# A nanobody against a YwqK family antitoxin

The nanobody in this study covered a stretch of strands, loops and a short helix on its target, a YwqK family antitoxin from Bacillaceae. Aromatic side chains lay there among acidic and basic ones.

Target sequence: MEKNIFDKDYVVSKGTDFVEELWFSTHGDIVLDKPEEEGGKPFTGLVYELYNNGNLNYYANYVNGFIEGELIEFYKSGKLKAIKTLIHGQSNGQERRWHENGKKVLREIINLV

Starting nanobody: QVQLVETGGGLVQAGGSLRLSCAASGRISRRYYMAWFRQAPGTEREFVALIDSGGSTKYADSVKGRFVISRDNDKNMAYLQMNSLKSEDTAIYYCGARMFPTDDGAVYDDDIAYWGQGTQVTVSS

Here is the predicted structure of the unmutated complex.
């Protein structure tokens, strides 16, 4: 089991639902706590989205409107799909991925020790 | 919740044109990558076209030059203009949406977070 992977109950209890509570800036680069025209400010906090079946789609920490750190993604089934590292919202190619059956995808495995 | 509804499918003669529409609901769907996939009977669902939030596009080789994907962010709509239709274009066409970009080399159907119910396109000789 990978370090620092939260389950759905923790993420929903501590995080902010992207679809229900957050907005993109007009140019789409920054995540805001309300619409930009209403004085929205860059959001900081744990963010998640759910699939329509209620299972966790992903979660990540945002800092001043951008993902900073790990983006954790799941299949619709709830199985772990990917862990990607983003710096200021952009991937640097550091990622680990799994097939839905749980086997690792042996393309890019990066230790963050 | 994000919901996607495709319209515009139907029967068309080879060489003809058809325009598919995908209506998305939800406050942030305009920032999602929008894609079209298709599935013919007895085959795997295959990628057709993708458009990102900034309007950059990607196409499967089989449709390049004939199909044009576009979007209207204010209306939360994506469109697929299909020209010079061939019998091999016959399929159920699905609209899909995802939040984050695909890998640079591939657009997989398991990367799509939300799917529509599909619309039938039938191209007759």
């Amino acid at each position: 089991m990978e370090k620092n992977i939260f389950d759905k109950d923790y993420v929903v209890s501590k995080g902010t639902d992207f679809v229900e509570e957050l907005w993109f800036s007009t140019h789409g680069d920054i995540v805001l706590d309300k619409p930009e025209e209403e004085g929205g400010k860059p959001f900081t906090g744990l963010v998640y989205e759910l699939y329509n079946n209620g299972n966790l789609n992903y979660y990540a920490n945002y800092v001043n409107g951008f993902i900073e750190g790990e983006l954790i993604e799941f299949y619709k089934s709830g199985k772990l799909k990917a862990i990607k590292t983003l710096i200021h919202g952009q991937s640097n190619g550091q990622e680990r991925r799994w097939h839905e059956n749980g086997k690792k995808v042996l393309r890019e495995i990066i230790n963050l020790v | 919740q994000v919901q996607l509804v495709e319209t515009g499918g139907g029967l068309v003669q080879a060489g003809g044109s058809l325009r598919l529409s995908c209506a998305a609901s939800g406050r942030i769907s305009r920032r999602y990558y929008m894609a079209w996939f298709r599935q013919a009977p007895g085959t795997e669902r295959e990628f057709v076209a993708l458009i990102d939030s900034g309007g950059s596009t990607k196409y499967a080789d089989s449709v390049k030059g004939r199909f044009v994907i576009s979007r209207d962010n204010d209306k939360n709509m994506a469109y697929l203009q299909m020209n010079s239709l061939k019998s091999e274009d016959t399929a159920i066409y699905y609209c899909g949406a995802r939040m984050f970009p695909t890998d640079d080399g591939a657009v997989y159907d398991d990367d799509i977070a939300y799917w529509g119910q599909g619309t039938q396109v039938t191209v007759s000789s």

All structures and changes in binding described here were computed, and none was measured. Numbering is sequential along each chain, not by an antibody scheme. Mutated residues belong to the binder, and the partners they touch belong to the target.

## 1. I28H

Ile28, in the binder's CDR1 loop, had no stable contact with the target. The prediction for I28H was a large gain in binding, and it became the running best.

His28 hydrogen-bonded to the backbone of target Phe18 and Leu22 and lay against Phe18, Val19, Trp23 and Phe24. A flat ring with polar nitrogens probably suited this mix of greasy side chains and exposed backbone.

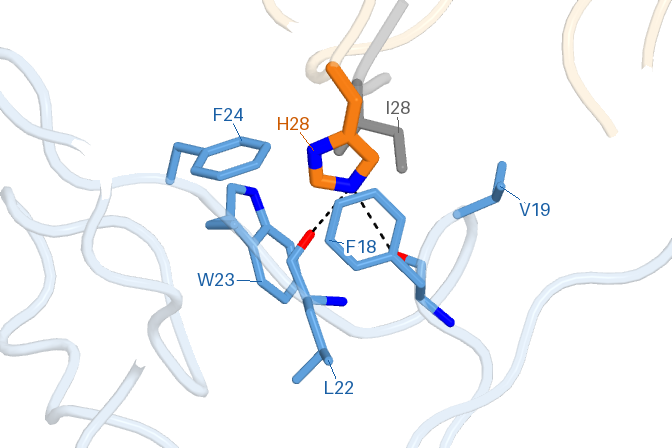
I28H beside target Phe18, Val19, Leu22, Trp23 and Phe24, with the old side chain gray, the new one orange and target residues blue. Only one of the repeated predictions is pictured each time, with dashes for its possible hydrogen bonds; a bond that most other predictions lack is treated as absent in the text.

## 2. R30E, R98N, M99Q and T102S

In CDR1, Arg30 grazed target Thr26. In CDR3, Arg98 formed a salt bridge with Glu73 but lay near the like-charged Lys81, Met99 rested on Phe18, Phe24 and Tyr58, and Thr102 had no lasting partner. This mutant gained predicted affinity, and all four mutations were carried forward.

Gln99 stayed against Phe18 and hydrogen-bonded to Tyr58, Asn98 only brushed Glu73, and Glu30 and Ser102 made no stable contact. The new bond or relief of repulsion may have helped, but no mutation was isolated.

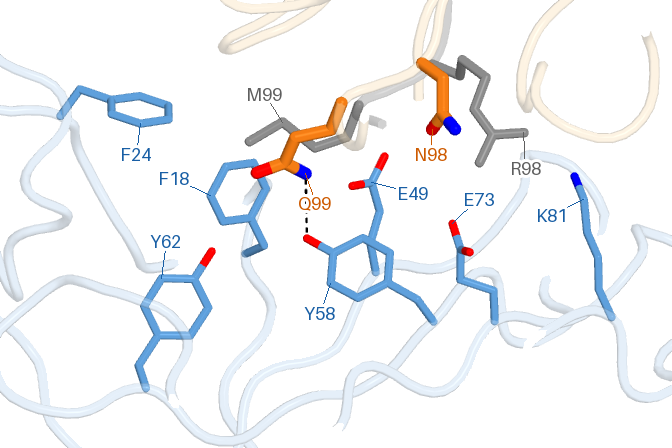
M99Q and R98N near target Phe18, Phe24, Tyr58, Glu73 and Lys81.

## 3. N98K and Y108D

Both mutations were in CDR3, where Asn98 brushed target Glu73 and Tyr108 leaned on Arg107. According to the prediction, the mutant bound far worse than the running best.

Asp108 formed a salt bridge with Arg107, while Lys98 found no regular partner. Either could have been responsible, and a new charge pair was evidently no guarantee of improvement.

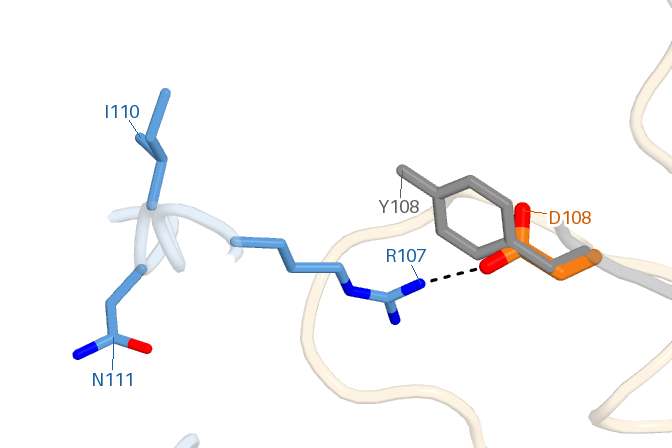
Y108D with target Arg107, Ile110 and Asn111.

## 4. A106D and A113N

In CDR3, Ala106 had no stable contact, and Ala113 lightly touched target Tyr51 and Asn57. Together, the mutations left the predicted interaction about the same and were not kept.

Asn113 fitted against Tyr51 and Asn57 and hydrogen-bonded to Asn57 and Lys81, while Asp106 stayed unengaged. The new bonds may only have repaid the cost of stripping water from polar groups.

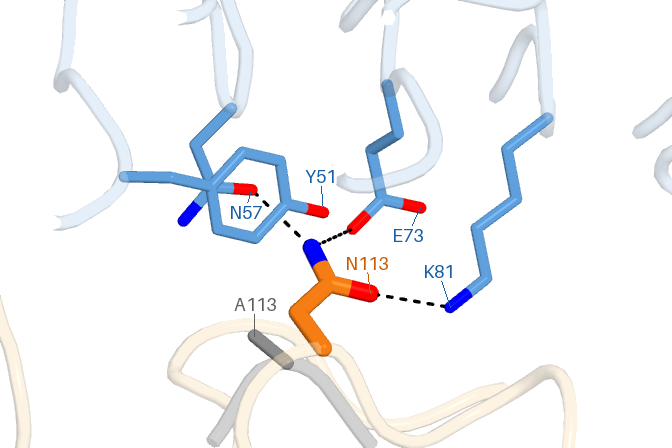
A113N among target Tyr51, Asn57, Glu73 and Lys81.

## 5. R31K and P101Y

Arg31 of CDR1 lay on target Phe24, bonded to the backbone of Ser25 and Gly28, and paired with Asp29. Pro101 of CDR3 grazed Lys84. The computed result was a gain in binding, and both mutations joined the running best.

Lys31 kept only the Phe24 contact. The backbone of Tyr101 hydrogen-bonded to Lys84, and binder Phe100 now reached Glu73. Removing proline frees the backbone and may have let the loop settle, although the mutations were not tested separately.

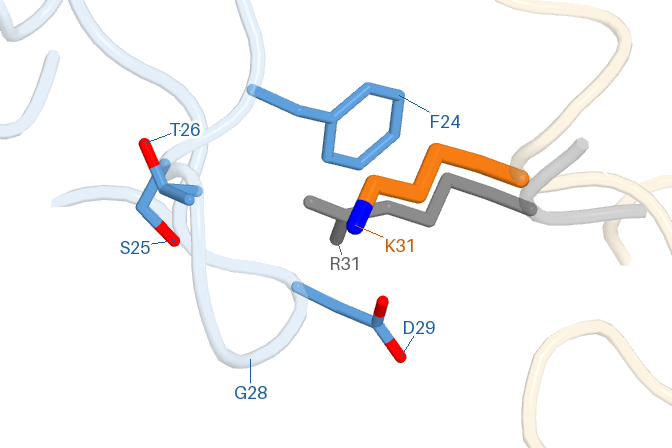
R31K beside target Phe24, Ser25, Gly28 and Asp29.

## 6. Y32F and N98R

Tyr32 of CDR1 rested on target Phe18 and hydrogen-bonded to Glu49, while Asn98 brushed Glu73. The mutant showed a large loss in predicted affinity and could not be placed reliably on the target.

Phenylalanine lacks the hydroxyl needed for the Glu49 bond. Since earlier designs had accommodated Arg98, that loss was the likelier cause, but this remained an inference.

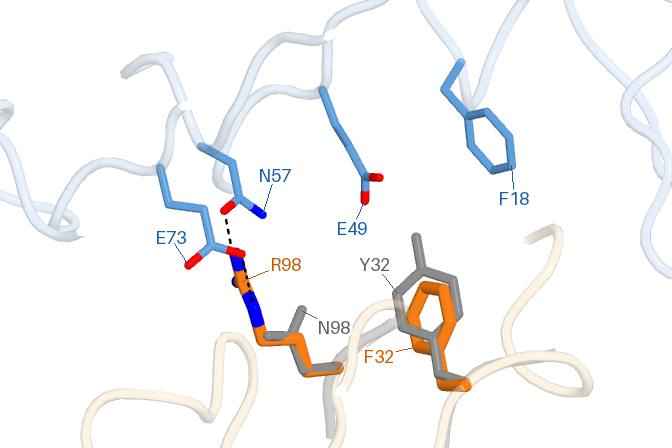
N98R and Y32F with target Phe18, Glu49, Asn57 and Glu73.

## 7. R27K, F100R, Y101F and D103S

Arg27 of CDR1 bonded to the backbone of target Val19 and Leu22. In CDR3, Phe100 nestled among Tyr58, Ile67, Leu71 and Glu73, the Tyr101 backbone bonded to Lys84, and Asp103 engaged Ser91, Gly93 to Glu95, and Asn111. The mutant was predicted to bind far worse than the running best.

Lys27 preserved the backbone bonds. Arg100 left the hydrophobic patch to bond with Tyr62, Phe101 moved onto Tyr58 and Leu71, and Ser103 merely grazed Lys84. This rearrangement of CDR3 plausibly caused the loss.

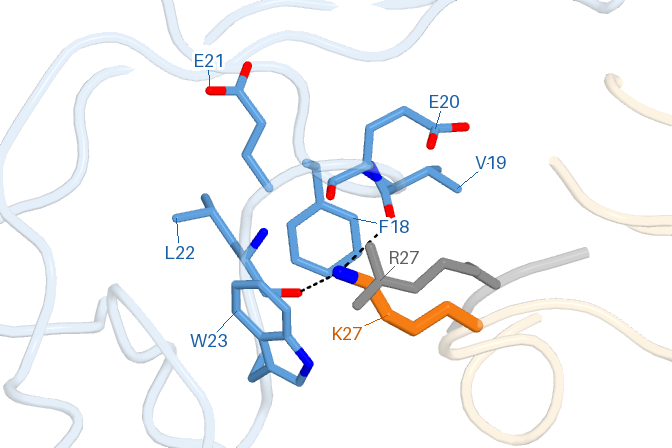
R27K beside target Val19, Glu20, Leu22 and Trp23.

## 8. A113Q and Y114W

At the end of CDR3, Ala113 skimmed target Tyr51, Asn57 and Lys81. Tyr114 hydrogen-bonded to Glu49 and Asn57 and lay against Tyr51. The pair greatly weakened the modelled interaction.

Gln113 bonded to Asn57, but Trp114 only rested against Tyr51 and Asn57, and binder Gln1 lost its backbone bonds with Leu50 and Asn52. The bulkier ring probably could not stand in for the tyrosine hydroxyl.

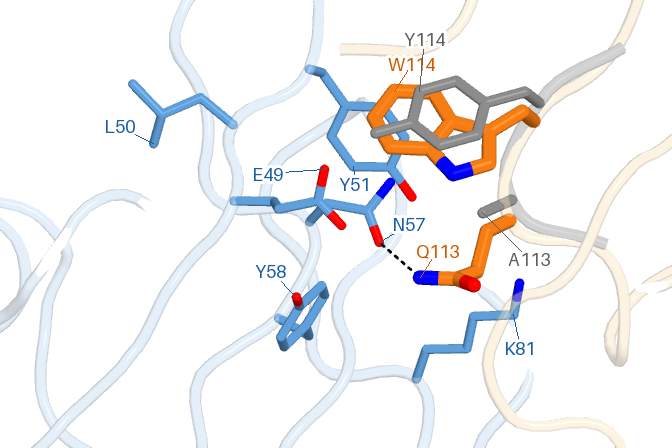
Y114W and A113Q near target Glu49, Tyr51, Asn57 and Lys81.

## 9. D103L

Asp103 hydrogen-bonded to target Ser91 and the Gln94 backbone, but sat near the like-charged Glu95. The prediction for D103L was essentially no change in binding, and it was not kept.

Leu103 spread over Ser91, Gly93, Gln94, Glu95 and Ile110 and retained a backbone bond to Glu95. Packing and reduced repulsion apparently balanced the lost polar bonds.

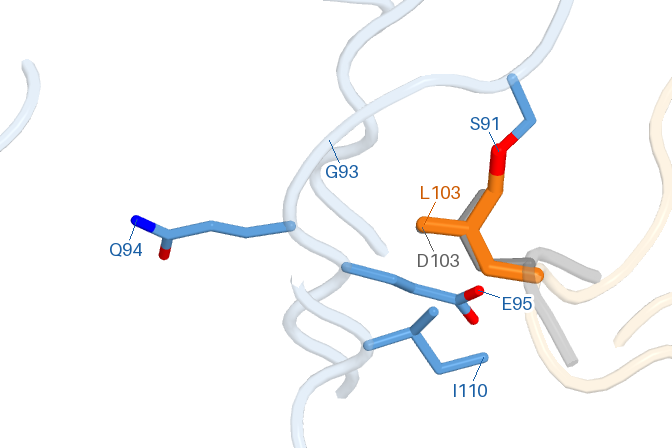
D103L against target Ser91, Gly93, Gln94, Glu95 and Ile110.

## 10. Y108R

Tyr108 leaned on target Arg107. Replacing it with arginine gave a gain in predicted affinity, and the mutant became the running best.

Arg108 also lay against Arg107, despite their shared positive charge. Arginines can stack their flat guanidinium groups, but the contacts alone did not explain the improvement.

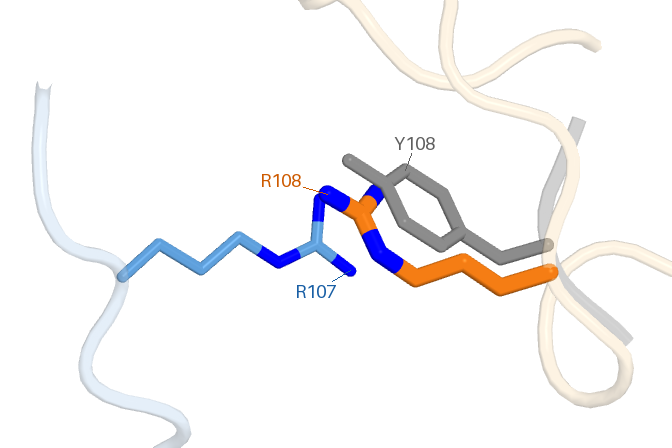
Y108R beside target Arg107.

## 11. Y114Q

Tyr114 bonded to target Glu49, Asn57 and the Leu50 backbone while resting on Tyr51. By the prediction, Y114Q bound far worse than the running best.

Gln114 exchanged all of these for a hydrogen bond to Asn52, and the backbone bond from binder Val2 to Asn52 disappeared. Polarity alone seemed insufficient without a ring to position it.

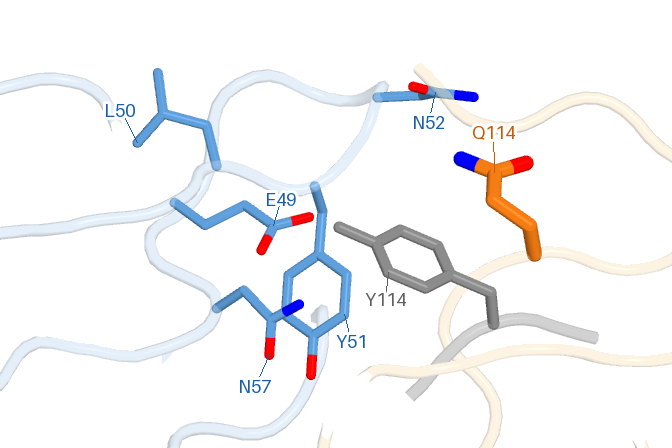
Y114Q with target Glu49, Leu50, Tyr51, Asn52 and Asn57.

## 12. F100I

Phe100 occupied the patch formed by target Tyr58, Ile67, Leu71 and Glu73. F100I sharply weakened the predicted interaction.

Ile100 made no lasting contact, and binder Tyr101 and Asp103 lost bonds to Lys84, Ser91 and Glu95. Although hydrophobic, the shorter, branched side chain probably could not reach far enough to anchor the loop.

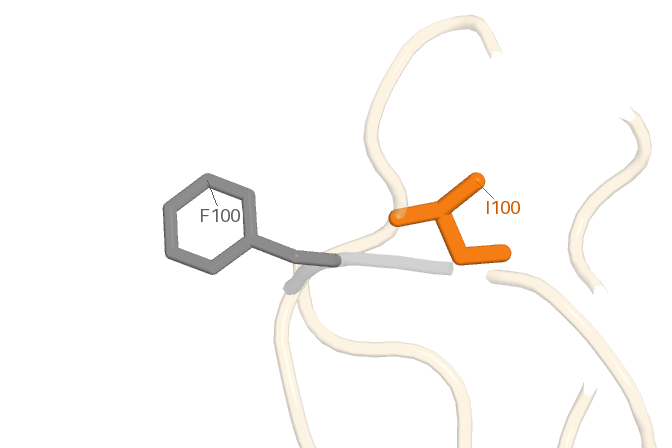
F100I, with the old binder laid onto the new pose and no target residue close enough to draw.

## 13. Y32E, S102V, D111E and Y114L

Tyr32 and Tyr114 both bonded to target Glu49. In CDR3, Ser102 bonded to Glu95, and Asp111 paired with Arg97 close to Glu95. The computed outcome was a large loss in binding, with no trustworthy model of the complex.

The mutant removed both tyrosine hydroxyls and that of serine, and may have put a negative charge near Glu49. Any of these could have contributed.

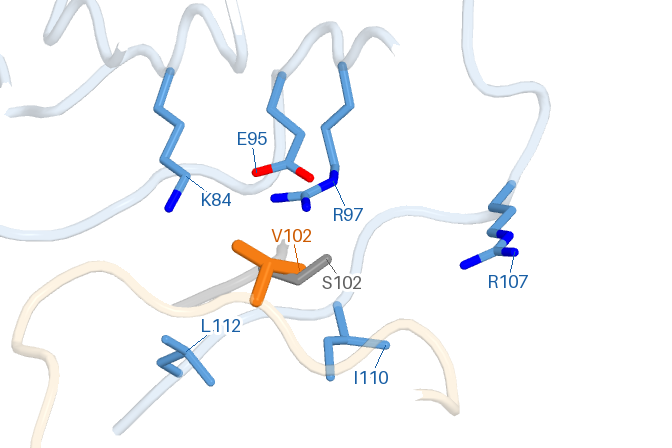
S102V near target Lys84, Glu95, Arg97 and Arg107.

## 14. Y114W

This time tryptophan alone replaced Tyr114, the partner of target Glu49, Leu50, Tyr51 and Asn57. The mutant suffered a large loss in predicted affinity.

Trp114 lay against Glu49 and Tyr51 but made none of the tyrosine's hydrogen bonds. Together with Y114Q, this suggested that the site needed both a ring and a well-placed hydroxyl.

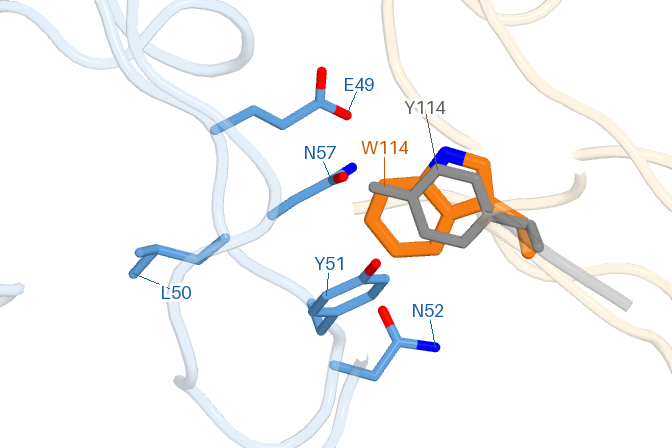
Y114W with target Glu49, Leu50, Tyr51, Asn52 and Asn57.

## 15. I112V

Ile112 of CDR3 contacted the target through a backbone hydrogen bond to Lys81. I112V was predicted to bind far worse than the running best.

Val112 only grazed Lys81, and binder Arg108 came away from Arg107. Since the lost bond involved the backbone, the isoleucine side chain may have served to hold the loop in shape.

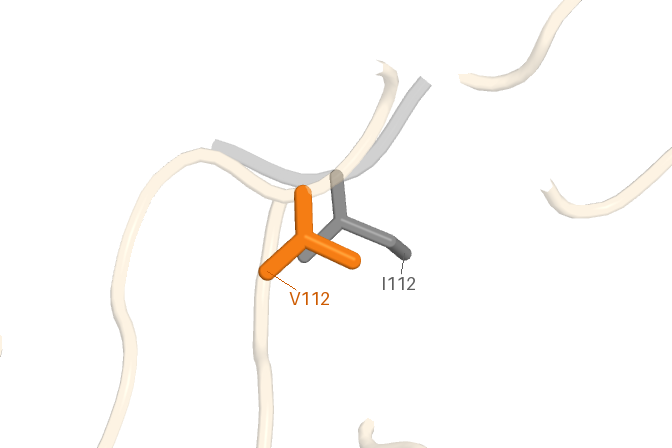
I112V, with no target residue close enough to draw.

## 16. I112Y

Ile112, with its backbone bond to target Lys81, was next replaced by tyrosine. This weakened the modelled interaction, though less severely than valine had.

Tyr112 also lost the bond, and binder His28 and Gln99 lost bonds to Phe18 and Glu49. With both smaller and larger residues disfavored, the loop appeared to depend on isoleucine's particular shape.

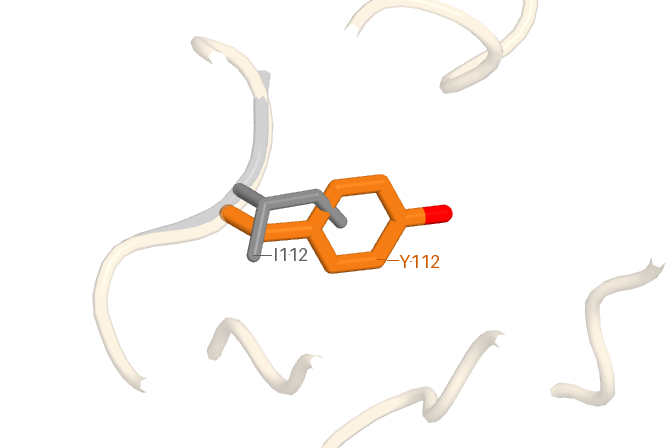
I112Y, with no target residue near enough to be shown.

## 17. K31V, N98K, F100M and D111W

Lys31 touched target Phe24 and paired with Asp29, Asn98 brushed Glu73, Phe100 filled the patch around Leu71, and Asp111 paired with Arg97. The prediction was a large loss in binding, and the mutant's position on the target was uncertain.

The mutations removed the Phe100 ring and the charges behind both salt bridges, so no single cause could be assigned.

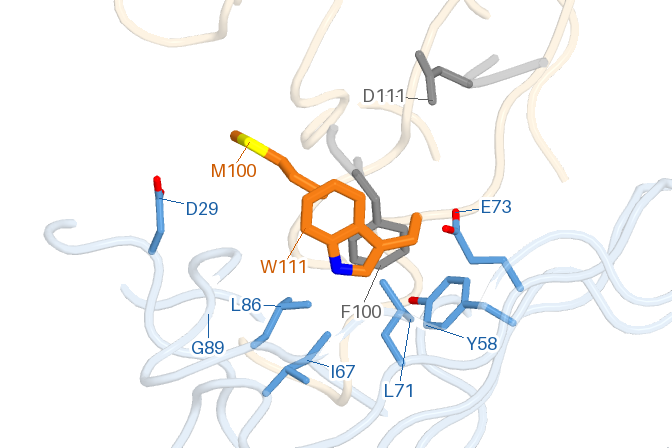
F100M and D111W, laid onto the earlier design's pose, with target Asp29, Tyr58, Ile67, Leu71 and Glu73.

## 18. R108N

Arg108 lay against target Arg107. Substituting asparagine produced a large drop in predicted affinity.

Asn108 had no stable contact, and binder Tyr101 and Asp103 lost their bonds to Lys84 and Ser91. Removing the like charge brought no benefit, perhaps because a long or broad side chain was needed to lie against Arg107.

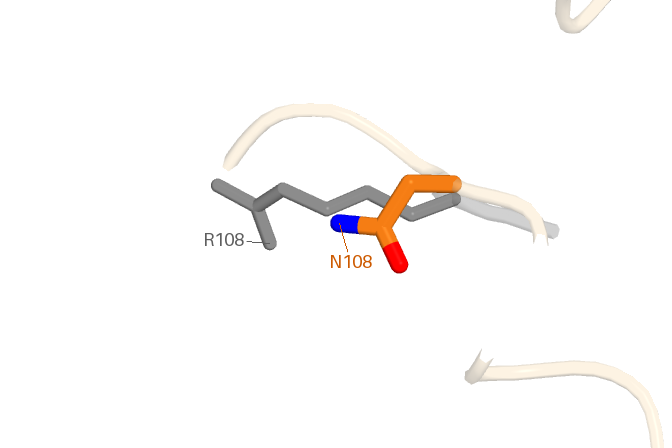
R108N, with the old binder laid onto the new pose and no target residue close enough to draw.

## 19. F100Y, D103G, R108W and D111E

Phe100 sat on target Tyr58, Ile67, Leu71 and Glu73, Asp103 engaged Ser91 and Gly93 to Glu95, Arg108 lay on Arg107, and Asp111 paired with Arg97. According to the prediction, the mutant bound far worse than the running best.

Trp108 and Glu111 kept those partners, but Gly103 lost contact. Tyr100 bonded to Tyr62 and shifted onto Ile67, Leu71 and Leu86, leaving Tyr58 and Glu73. The shifted ring and a more flexible loop were plausible causes, though neither was isolated.

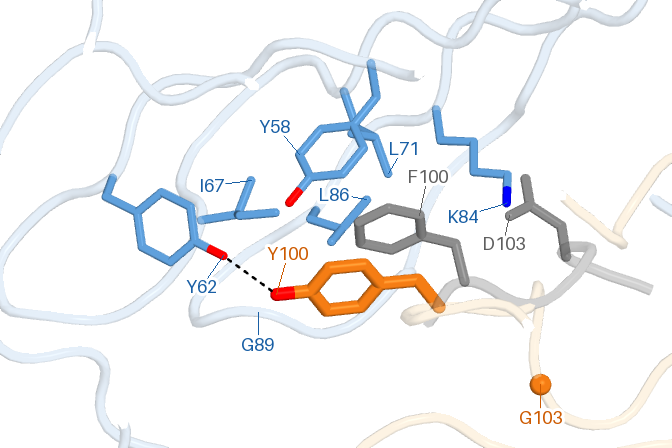
F100Y and D103G near target Tyr58, Tyr62, Ile67, Leu71 and Leu86.

## What the predictions favored

The best design overall was mutant 10, carrying I28H, R30E, R31K, R98N, M99Q, T102S, P101Y and Y108R. It was predicted to bind far better than the starting nanobody, with a confidently modelled interface.

Final nanobody: QVQLVETGGGLVQAGGSLRLSCAASGRHSEKYYMAWFRQAPGTEREFVALIDSGGSTKYADSVKGRFVISRDNDKNMAYLQMNSLKSEDTAIYYCGANQFYSDDGAVRDDDIAYWGQGTQVTVSS

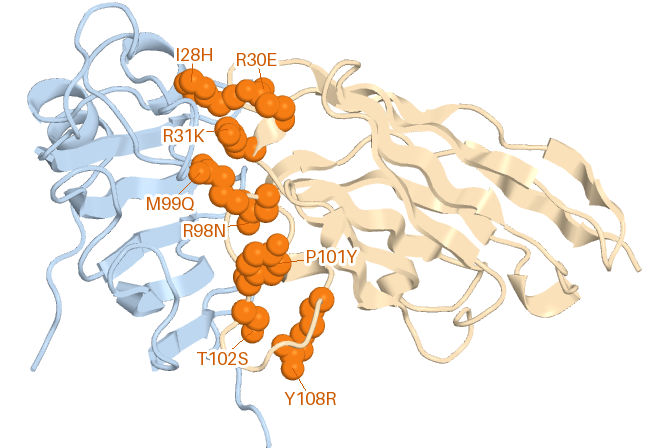
The final complex, with the target pale blue, the binder pale orange and the side chains that differ from the start as orange spheres.

In CDR1, the predictions favored histidine at binder position 28, packing and bonding along the target's Phe18 to Phe24 segment beside binder Arg27. Target Glu49 was met by binder Tyr32, Gln99 and Tyr114. The evidence for ring plus hydroxyl was firmest at 114, since position 32 was never changed alone.

In CDR3, they favored phenylalanine at 100 for the target's Tyr58, Ile67 and Leu71 patch, isoleucine at 112 to preserve the backbone bond to target Lys81, and arginine at 108 against target Arg107. Position 103 accepted aspartate or leucine, while binder Asp110 and Asp111 paired with target Arg97.

The changes to avoid were those that shortened the side chain at 100, resized it at 112, put asparagine at 108 or removed the hydroxyl at 114. An added hydrogen bond or salt bridge did not by itself ensure better predicted binding.